A nanobody against a hemerythrin domain from Eubacteriales

The surface covered by this nanobody was a helical face of a hemerythrin domain-containing protein from Eubacteriales, where acidic side chains and a lysine bordered a patch of hydrophobic ones. All the structures and outcomes described here were computed, and none was measured in an experiment.

Target sequence: MINLEQLKKQHASIEEELDIILSLTFKEEYIDLLGDITLHINKLAGLLNIHLLSEDDFMYPALRDSKDTEIKNMASSYSDEMGGLVTEFTEYKNRFNTRNKVLAAEAEFRPMTKIVLGKIKSRMDKENKNLYRLIAEKNL

Starting nanobody: EVKLVESGGGLVQPGGSLRLSCAASGSSFSFLRMGWYRQTPGKQRDLVADISFLGITKYGDSVKGRFTISRDNTKNTVYLQMNSLKPEDTAVYYCYGRFGRSKQYWGQGTQVTVSS

Modelled complex:
Amino acid sequence: MINLEQLKKQHASIEEELDIILSLTFKEEYIDLLGDITLHINKLAGLLNIHLLSEDDFMYPALRDSKDTEIKNMASSYSDEMGGLVTEFTEYKNRFNTRNKVLAAEAEFRPMTKIVLGKIKSRMDKENKNLYRLIAEKNL
Amino acid sequence: EVKLVESGGGLVQPGGSLRLSCAASGSSFSFLRMGWYRQTPGKQRDLVADISFLGITKYGDSVKGRFTISRDNTKNTVYLQMNSLKPEDTAVYYCYGRFGRSKQYWGQGTQVTVSS
């Protein structure tokens, strides 16, 4: 049985960090806040890793074994998308995980932050609305 | 499933230009890292250029300054603008896409020939 309540709690924790990072990054004085911003980027990375392990250990194996073609296809697509997103987030984190790195590529930081964090948020919303709902309806 | 279709190859004189296109099918295009490799007979495929969905680009040393990769997520398409072409650029150019490290997709390839 997939523990949807745990997965949804992990989404809520991730969303909280996304909101903090975006709020700080788009203030006029964000340069003075880079210490706080990079701290939260690293915290977000940890939360994402825990969430992916939860999905990889329990949710996706169960969905791949389902006889329901709709849920198998959705799970495969969502898993591919999340793999791509996590890879790009890791590159983003490594590019911007210290104040000095952000300052060296300042013009790129805020646009890339908006793109990658926006995609994480949108992707979790799709999981909540579509995949997790189907899992619950089909007692998986 | 992602399907990749290249276009834009052909014969061009040295110093000329070509623009390659790679159209991708599938709703997951915006999560792909996309790029181009090229291959001459008997050799391994060499990286030409790739671009992440964040717009971060990478180029092979022999094409830096001459080739430009770009992407248009609204058209699910990646472009390779090739300028100042040289005979050593002659190869089959393969579009590729990948989700992180696990799944890779390749196009059929398009021939680029640079000769006088």

Numbering runs sequentially along each chain and follows no antibody scheme. All three binding loops touched the target at the start. In CDR1, S28 and S30 hydrogen-bonded to target E81 and K119 respectively, F31 lay against E81 and L85, and R33 formed salt bridges with E88 and E91. In CDR2, S52 hydrogen-bonded to target E88, F53 rested on L85, E88 and K119, L54 met E88, I115 and V116, and I56 touched M112. In CDR3, F99 and K103 leaned on target D80, with which the lysine also paired its charge. Each trial made several replacements in the running best, initially this starting nanobody.

Trial 1, F31Y+F99E, underperformed the start in silico. F31 in CDR1 had covered target E81 and L85, and F99 in CDR3 had lain against target D80. The variant could not be placed reliably, so its contacts were unknown. A glutamate beside D80 may have been repelled, although the hydroxyl added at position 31 could also have contributed.

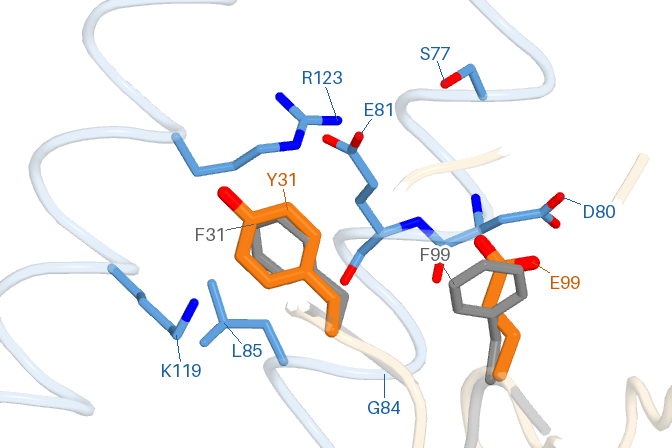
F31Y+F99E is overlaid on the earlier pose near target D80, E81 and L85, with old side chains gray, new ones orange and target residues blue. In every panel, a dashed line is a polar contact in that particular model; the text goes by what most predictions agree on, which may be fewer bonds.

Trial 2 introduced S30R+S52G+F53M+L54A and was inferior by the score. No dependable pose emerged. In CDR1, arginine put a positive charge where serine had bonded to the positive target K119. In CDR2, the replacements removed a ring and much of a leucine from over target L85, I115 and V116. Repulsion and lost packing were both plausible causes.

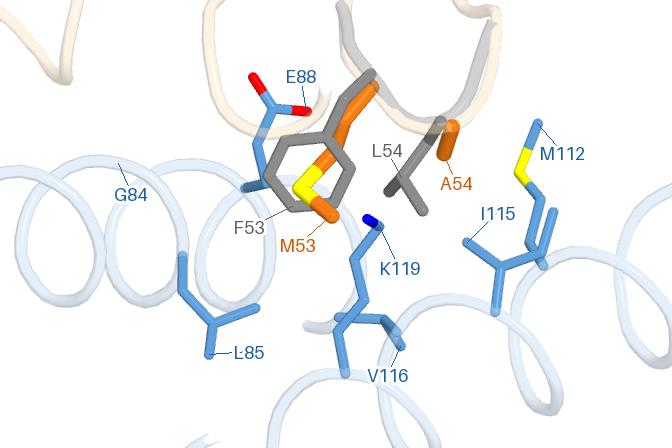
F53M+L54A is shown on the earlier pose beside target L85, E88, I115 and V116.

In trial 3, S52H+F53I+G100N+K103Y underperformed in silico. The replacements removed the CDR2 hydroxyl bonded to target E88, the ring lying on L85 and the CDR3 charge paired with D80. They also added a side chain where G100 had skimmed target G83, G84 and T87. With the variant's placement uncertain, no single cause could be picked out.

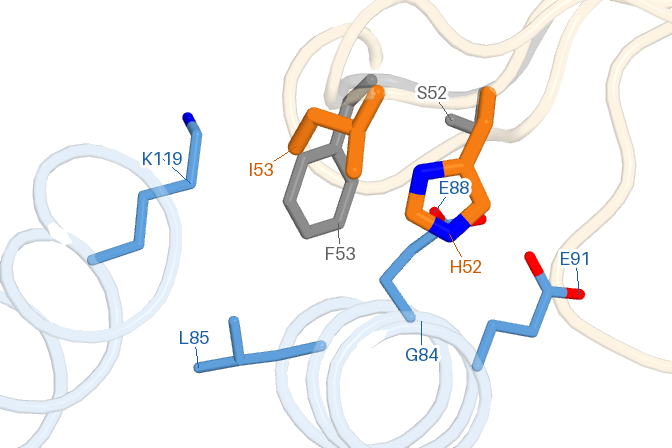
S52H+F53I is laid onto the earlier pose near target L85, E88 and E91.

Trial 4, S28H+F53N+Y105H, proved inferior by the score and gave no trustworthy pose. Binder S28 had bonded to target E81, while Y105 in CDR3 had only grazed target D80. F53N seemed the likeliest problem, since a small polar amide is a poor substitute for a ring covering target L85 and the carbon stems of E88 and K119.

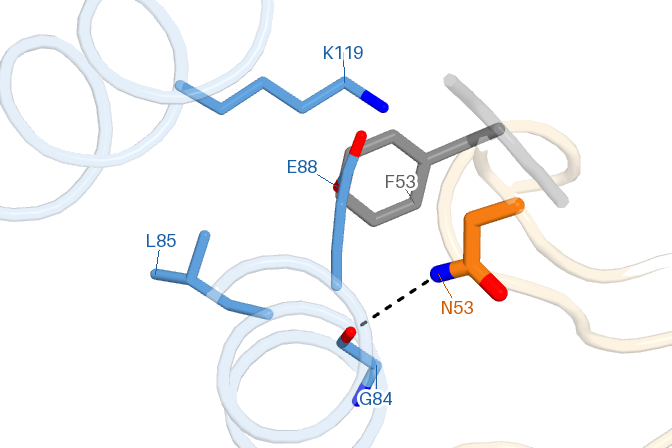
F53N appears with target G84, L85, E88 and K119.

Trial 5 combined F31L+S52A+F99L+K103S, which underperformed in silico. Leucines replaced the rings against target D80, E81 and L85, alanine could not keep the side-chain bond to E88, and serine could not keep the salt bridge to D80. Small losses across all three loops may have added up, but there was no reliable pose to confirm this.

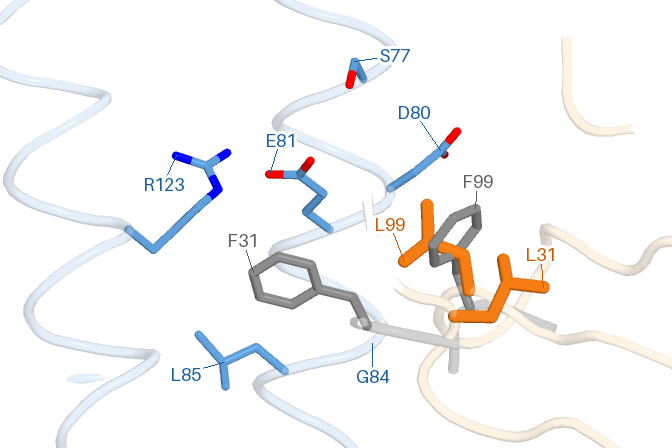
F31L+F99L is overlaid on the earlier pose beside target D80, E81 and L85.

Trial 6, S30D+S52G+L54V, outperformed the start in silico. In CDR1, D30 exchanged serine's hydrogen bonding to target K119 for a salt bridge. In CDR2, G52 gave up the bond to target E88 and only brushed it, while V54 lay on M112 and V116, where leucine had met E88, I115 and V116. Binder I56 also reached target E91 and R95, and binder K58 paired with E91.

The complementary charge probably helped, and smaller side chains may have let CDR2 settle differently. S52G had also been part of trial 2, so it did not guarantee a gain. All three replacements were carried into the new running best.

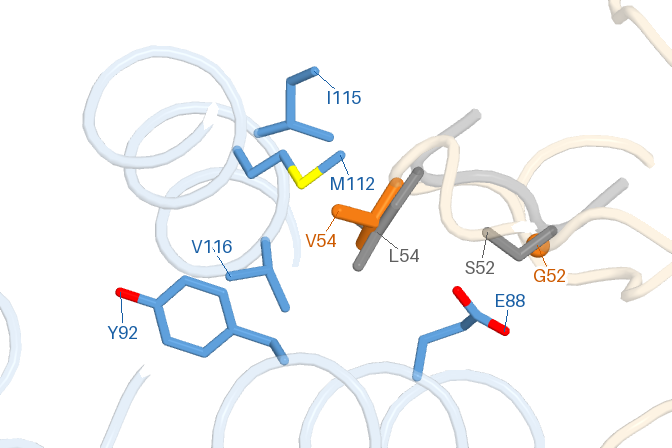
S52G+L54V is shown with target E88, M112, I115 and V116.

Trial 7 made I56W+F99Y and was inferior to the running best by the score. In CDR2, W56 kept isoleucine's contacts with target E91, R95 and M112 and added Y92 and F96. Binder Y99 stayed on target D80, and V54 gained target I115, but the salt bridge from binder K58 to E91 disappeared. That loss, or the difficulty of accommodating tryptophan, may have outweighed the broader packing.

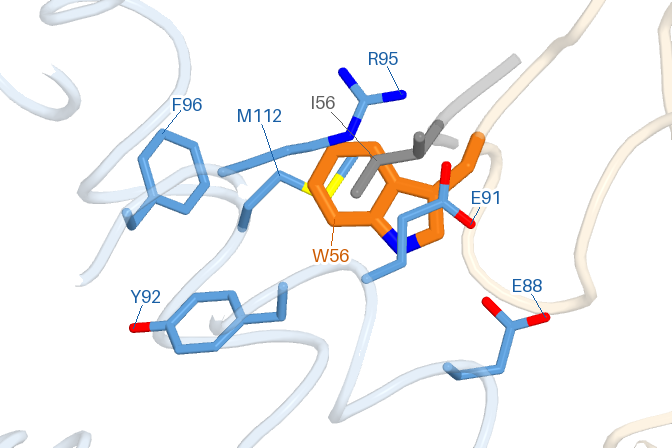
I56W appears among target E91, Y92, R95, F96 and M112.

With G52L+Y105F, trial 8 underperformed in silico by a wide margin. L52 pressed on target E88 and E91, where glycine had made little contact, and F105 lost tyrosine's faint touch on target D80. Binder V54 gained contact with E88, and binder R101 paired with target D56. However, the salt bridges from binder R33 to E88 and K58 to E91 were lost, and F53 left target L85. Bulk at position 52 probably displaced its neighbors from their partners.

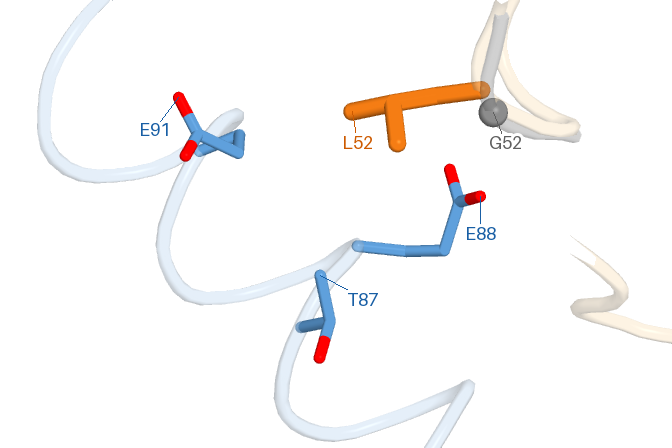
G52L is shown beside target T87, E88 and E91.

Trial 9, S28I+F31M+R98L+S102N, was superior by the score. In CDR1, I28 gave up serine's bond to target E81, and M31 kept contact with E81 and K119 but lost phenylalanine's contact with L85. In CDR3, neither L98 nor N102 touched the target steadily, and of their predecessors only S102 had grazed D80. Elsewhere, binder I56 gained target Y92, and F99 shifted from target D80 to E81. These contacts did not clearly explain the gain. All four replacements joined the running best.

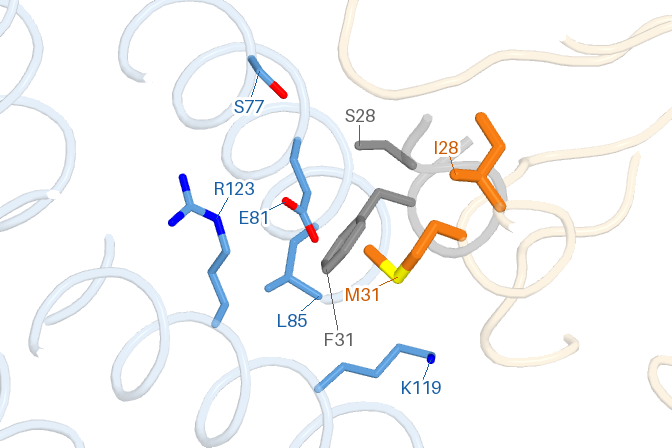
S28I+F31M appears near target E81, L85 and K119.

Trial 10 paired G52L+F53M and was far inferior by the score, with no reliable placement. Binder G52 had sat lightly by target E88, while F53 had covered L85, E88 and K119 and bonded to E88 through its backbone. Leucine may have crowded CDR2 as proposed for trial 8, and flexible methionine may have been a poor stand-in for the flat ring.

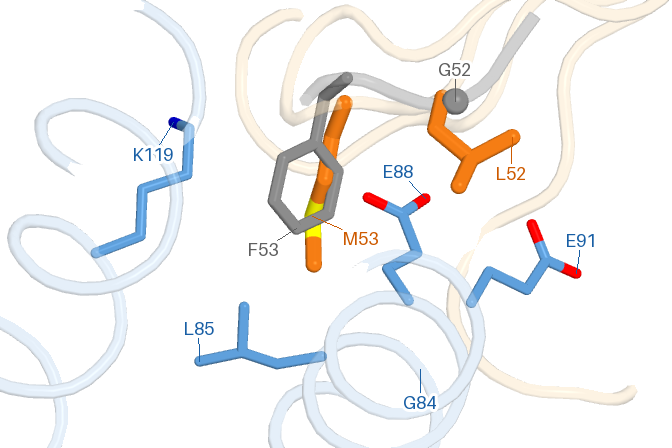
G52L+F53M is shown with target L85, E88, E91 and K119.

In trial 11, G100H+R101Y underperformed heavily in silico. This part of CDR3 had run close to the target helix, with G100 skimming D80, E81 and G84, and R101 lying on G83 and bonding backbone to backbone with D80. The new contacts could not be established, but two rings may have been too bulky for so close an approach.

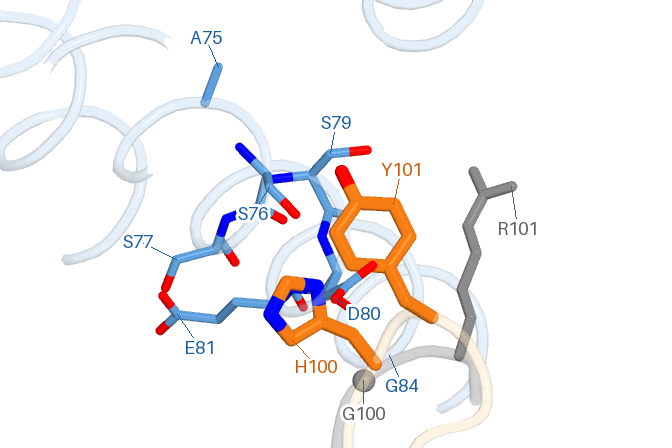
G100H+R101Y is laid onto the earlier pose near target D80, E81 and G84.

Trial 12, D30I+G52Y+F53P, came out far inferior by the score and yielded no credible pose. Isoleucine removed the CDR1 charge paired with target K119, and tyrosine added bulk beside target E88. Proline lacked both phenylalanine's aromatic ring and a backbone hydrogen to donate to E88. Any of these could have disrupted the interface.

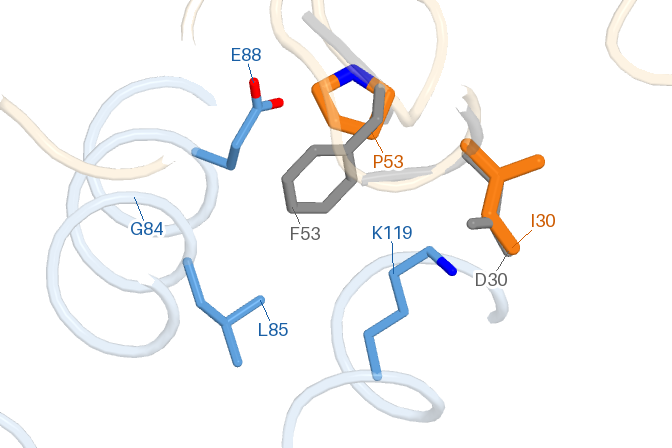
D30I+F53P is overlaid on the earlier pose beside target L85, E88 and K119.

Trial 13 brought in R33F+F53L+G55Q+R101F and greatly underperformed in silico. Binder R33 had paired with target E88 and E91, F53 had covered L85, G55 had grazed M112, and R101 had met D80 and G83. Losing the positive CDR1 partner of those glutamates was a plausible cost, but changes in every loop and an unresolved pose left the cause open.

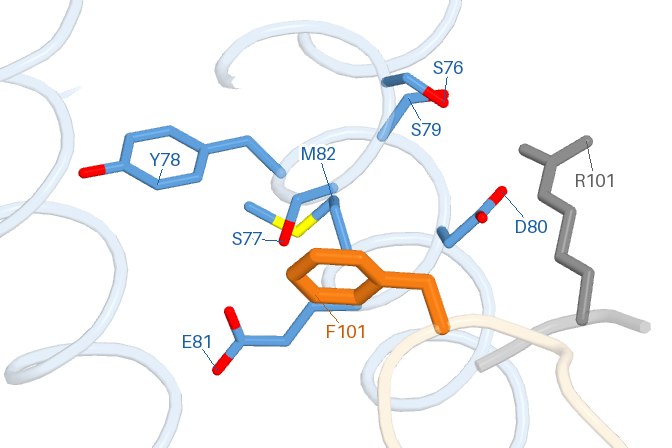
R101F is shown on the earlier pose near target S79, D80 and E81.

Trial 14, F99Y+R101S, outperformed the running best in silico. In CDR3, S101 kept arginine's backbone bond to target D80 and its contact with G83, and added further hydrogen bonding to D80. Y99 only brushed target D80 and E81, whereas phenylalanine had rested on E81. A short side chain with a hydroxyl suits a nearby carboxylate, so serine was the likelier contributor, although it was not tested alone. Both replacements were kept.

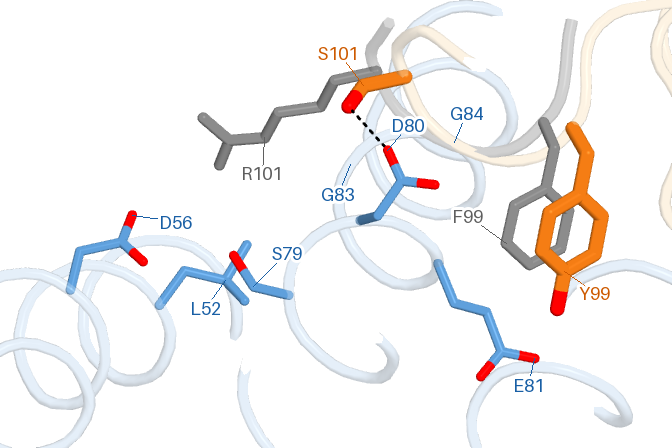
F99Y+R101S appears with target D80, E81 and G83.

For trial 15, F53V+G55T was far inferior by the score, and the nanobody could not be positioned with confidence. Valine probably could not span target L85, E88 and K119 as F53 had. Threonine, replacing a glycine that scarcely met target M112, may also have strained the CDR2 turn.

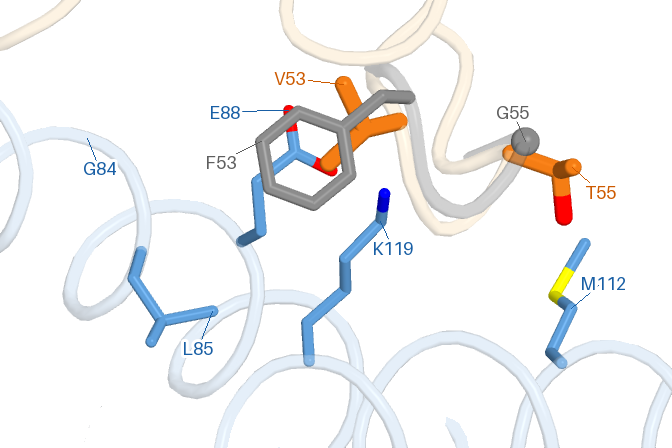
F53V+G55T is laid onto the earlier pose near target L85, E88, M112 and K119.

Trial 16, G52W+V54N, underperformed sharply in silico and left the pose uncertain. Binder V54 had lain against target E88, M112 and V116, with its backbone bonded to E88. Asparagine would have brought a polar group to that largely hydrophobic patch, while tryptophan probably crowded the space beside E88 that G52 had left open.

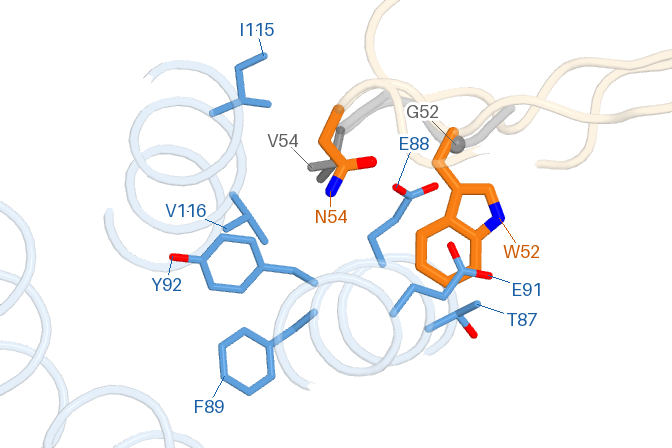
G52W+V54N is overlaid on the earlier pose beside target E88, E91 and V116.

In trial 17, F53V+Y99F was far inferior by the score, with no dependable pose. Binder Y99 had made only glancing contact with target D80 and E81, and phenylalanine had occupied that position in earlier running bests. Suspicion therefore fell mainly on the loss of the F53 ring from target L85, E88 and K119.

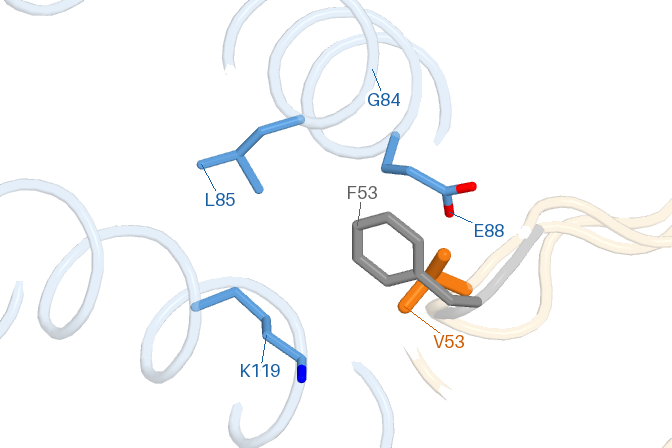
F53V is shown on the earlier pose with target G84, L85, E88 and K119.

The best design overall came from trial 14 and carried S28I+S30D+F31M+S52G+L54V+R98L+F99Y+R101S+S102N. It far outperformed the start in silico, and its interface was predicted with confidence.

Final nanobody: EVKLVESGGGLVQPGGSLRLSCAASGSIFDMLRMGWYRQTPGKQRDLVADIGFVGITKYGDSVKGRFTISRDNTKNTVYLQMNSLKPEDTAVYYCYGLYGSNKQYWGQGTQVTVSS

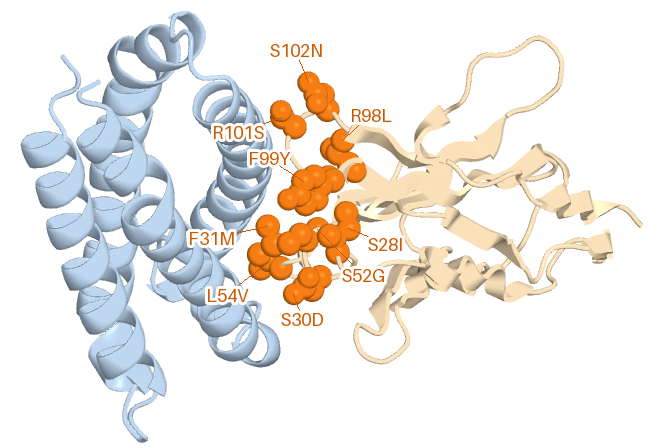
The whole final complex is shown with the target pale blue, the binder pale orange and the side chains that differ from the start as orange spheres.

The predictions favored a binder with a hydrophobic CDR2 at the center of this face. That meant phenylalanine at position 53 across target L85, E88 and K119, a compact valine at 54 against M112 and V116, and isoleucine at 56 against E91, Y92, R95 and M112, with glycine at 52 leaving room beside E88. In CDR1 they favored complementary charges, D30 for target K119 and R33 for target E88 and E91, with M31 lying along E81 and K119. In CDR3 they favored a small hydrogen-bonding residue, S101, close against target D80 and G83.

Because replacements always came in groups, each preference remained an inference. The most consistent were to keep F53 and avoid bulk at binder position 52, since every variant that did otherwise underperformed in silico. On thinner evidence, the predictions also disfavored a polar residue at 54, tryptophan at 56, rings at 100 and 101, the loss of R33, and like charges placed opposite target D80 or K119.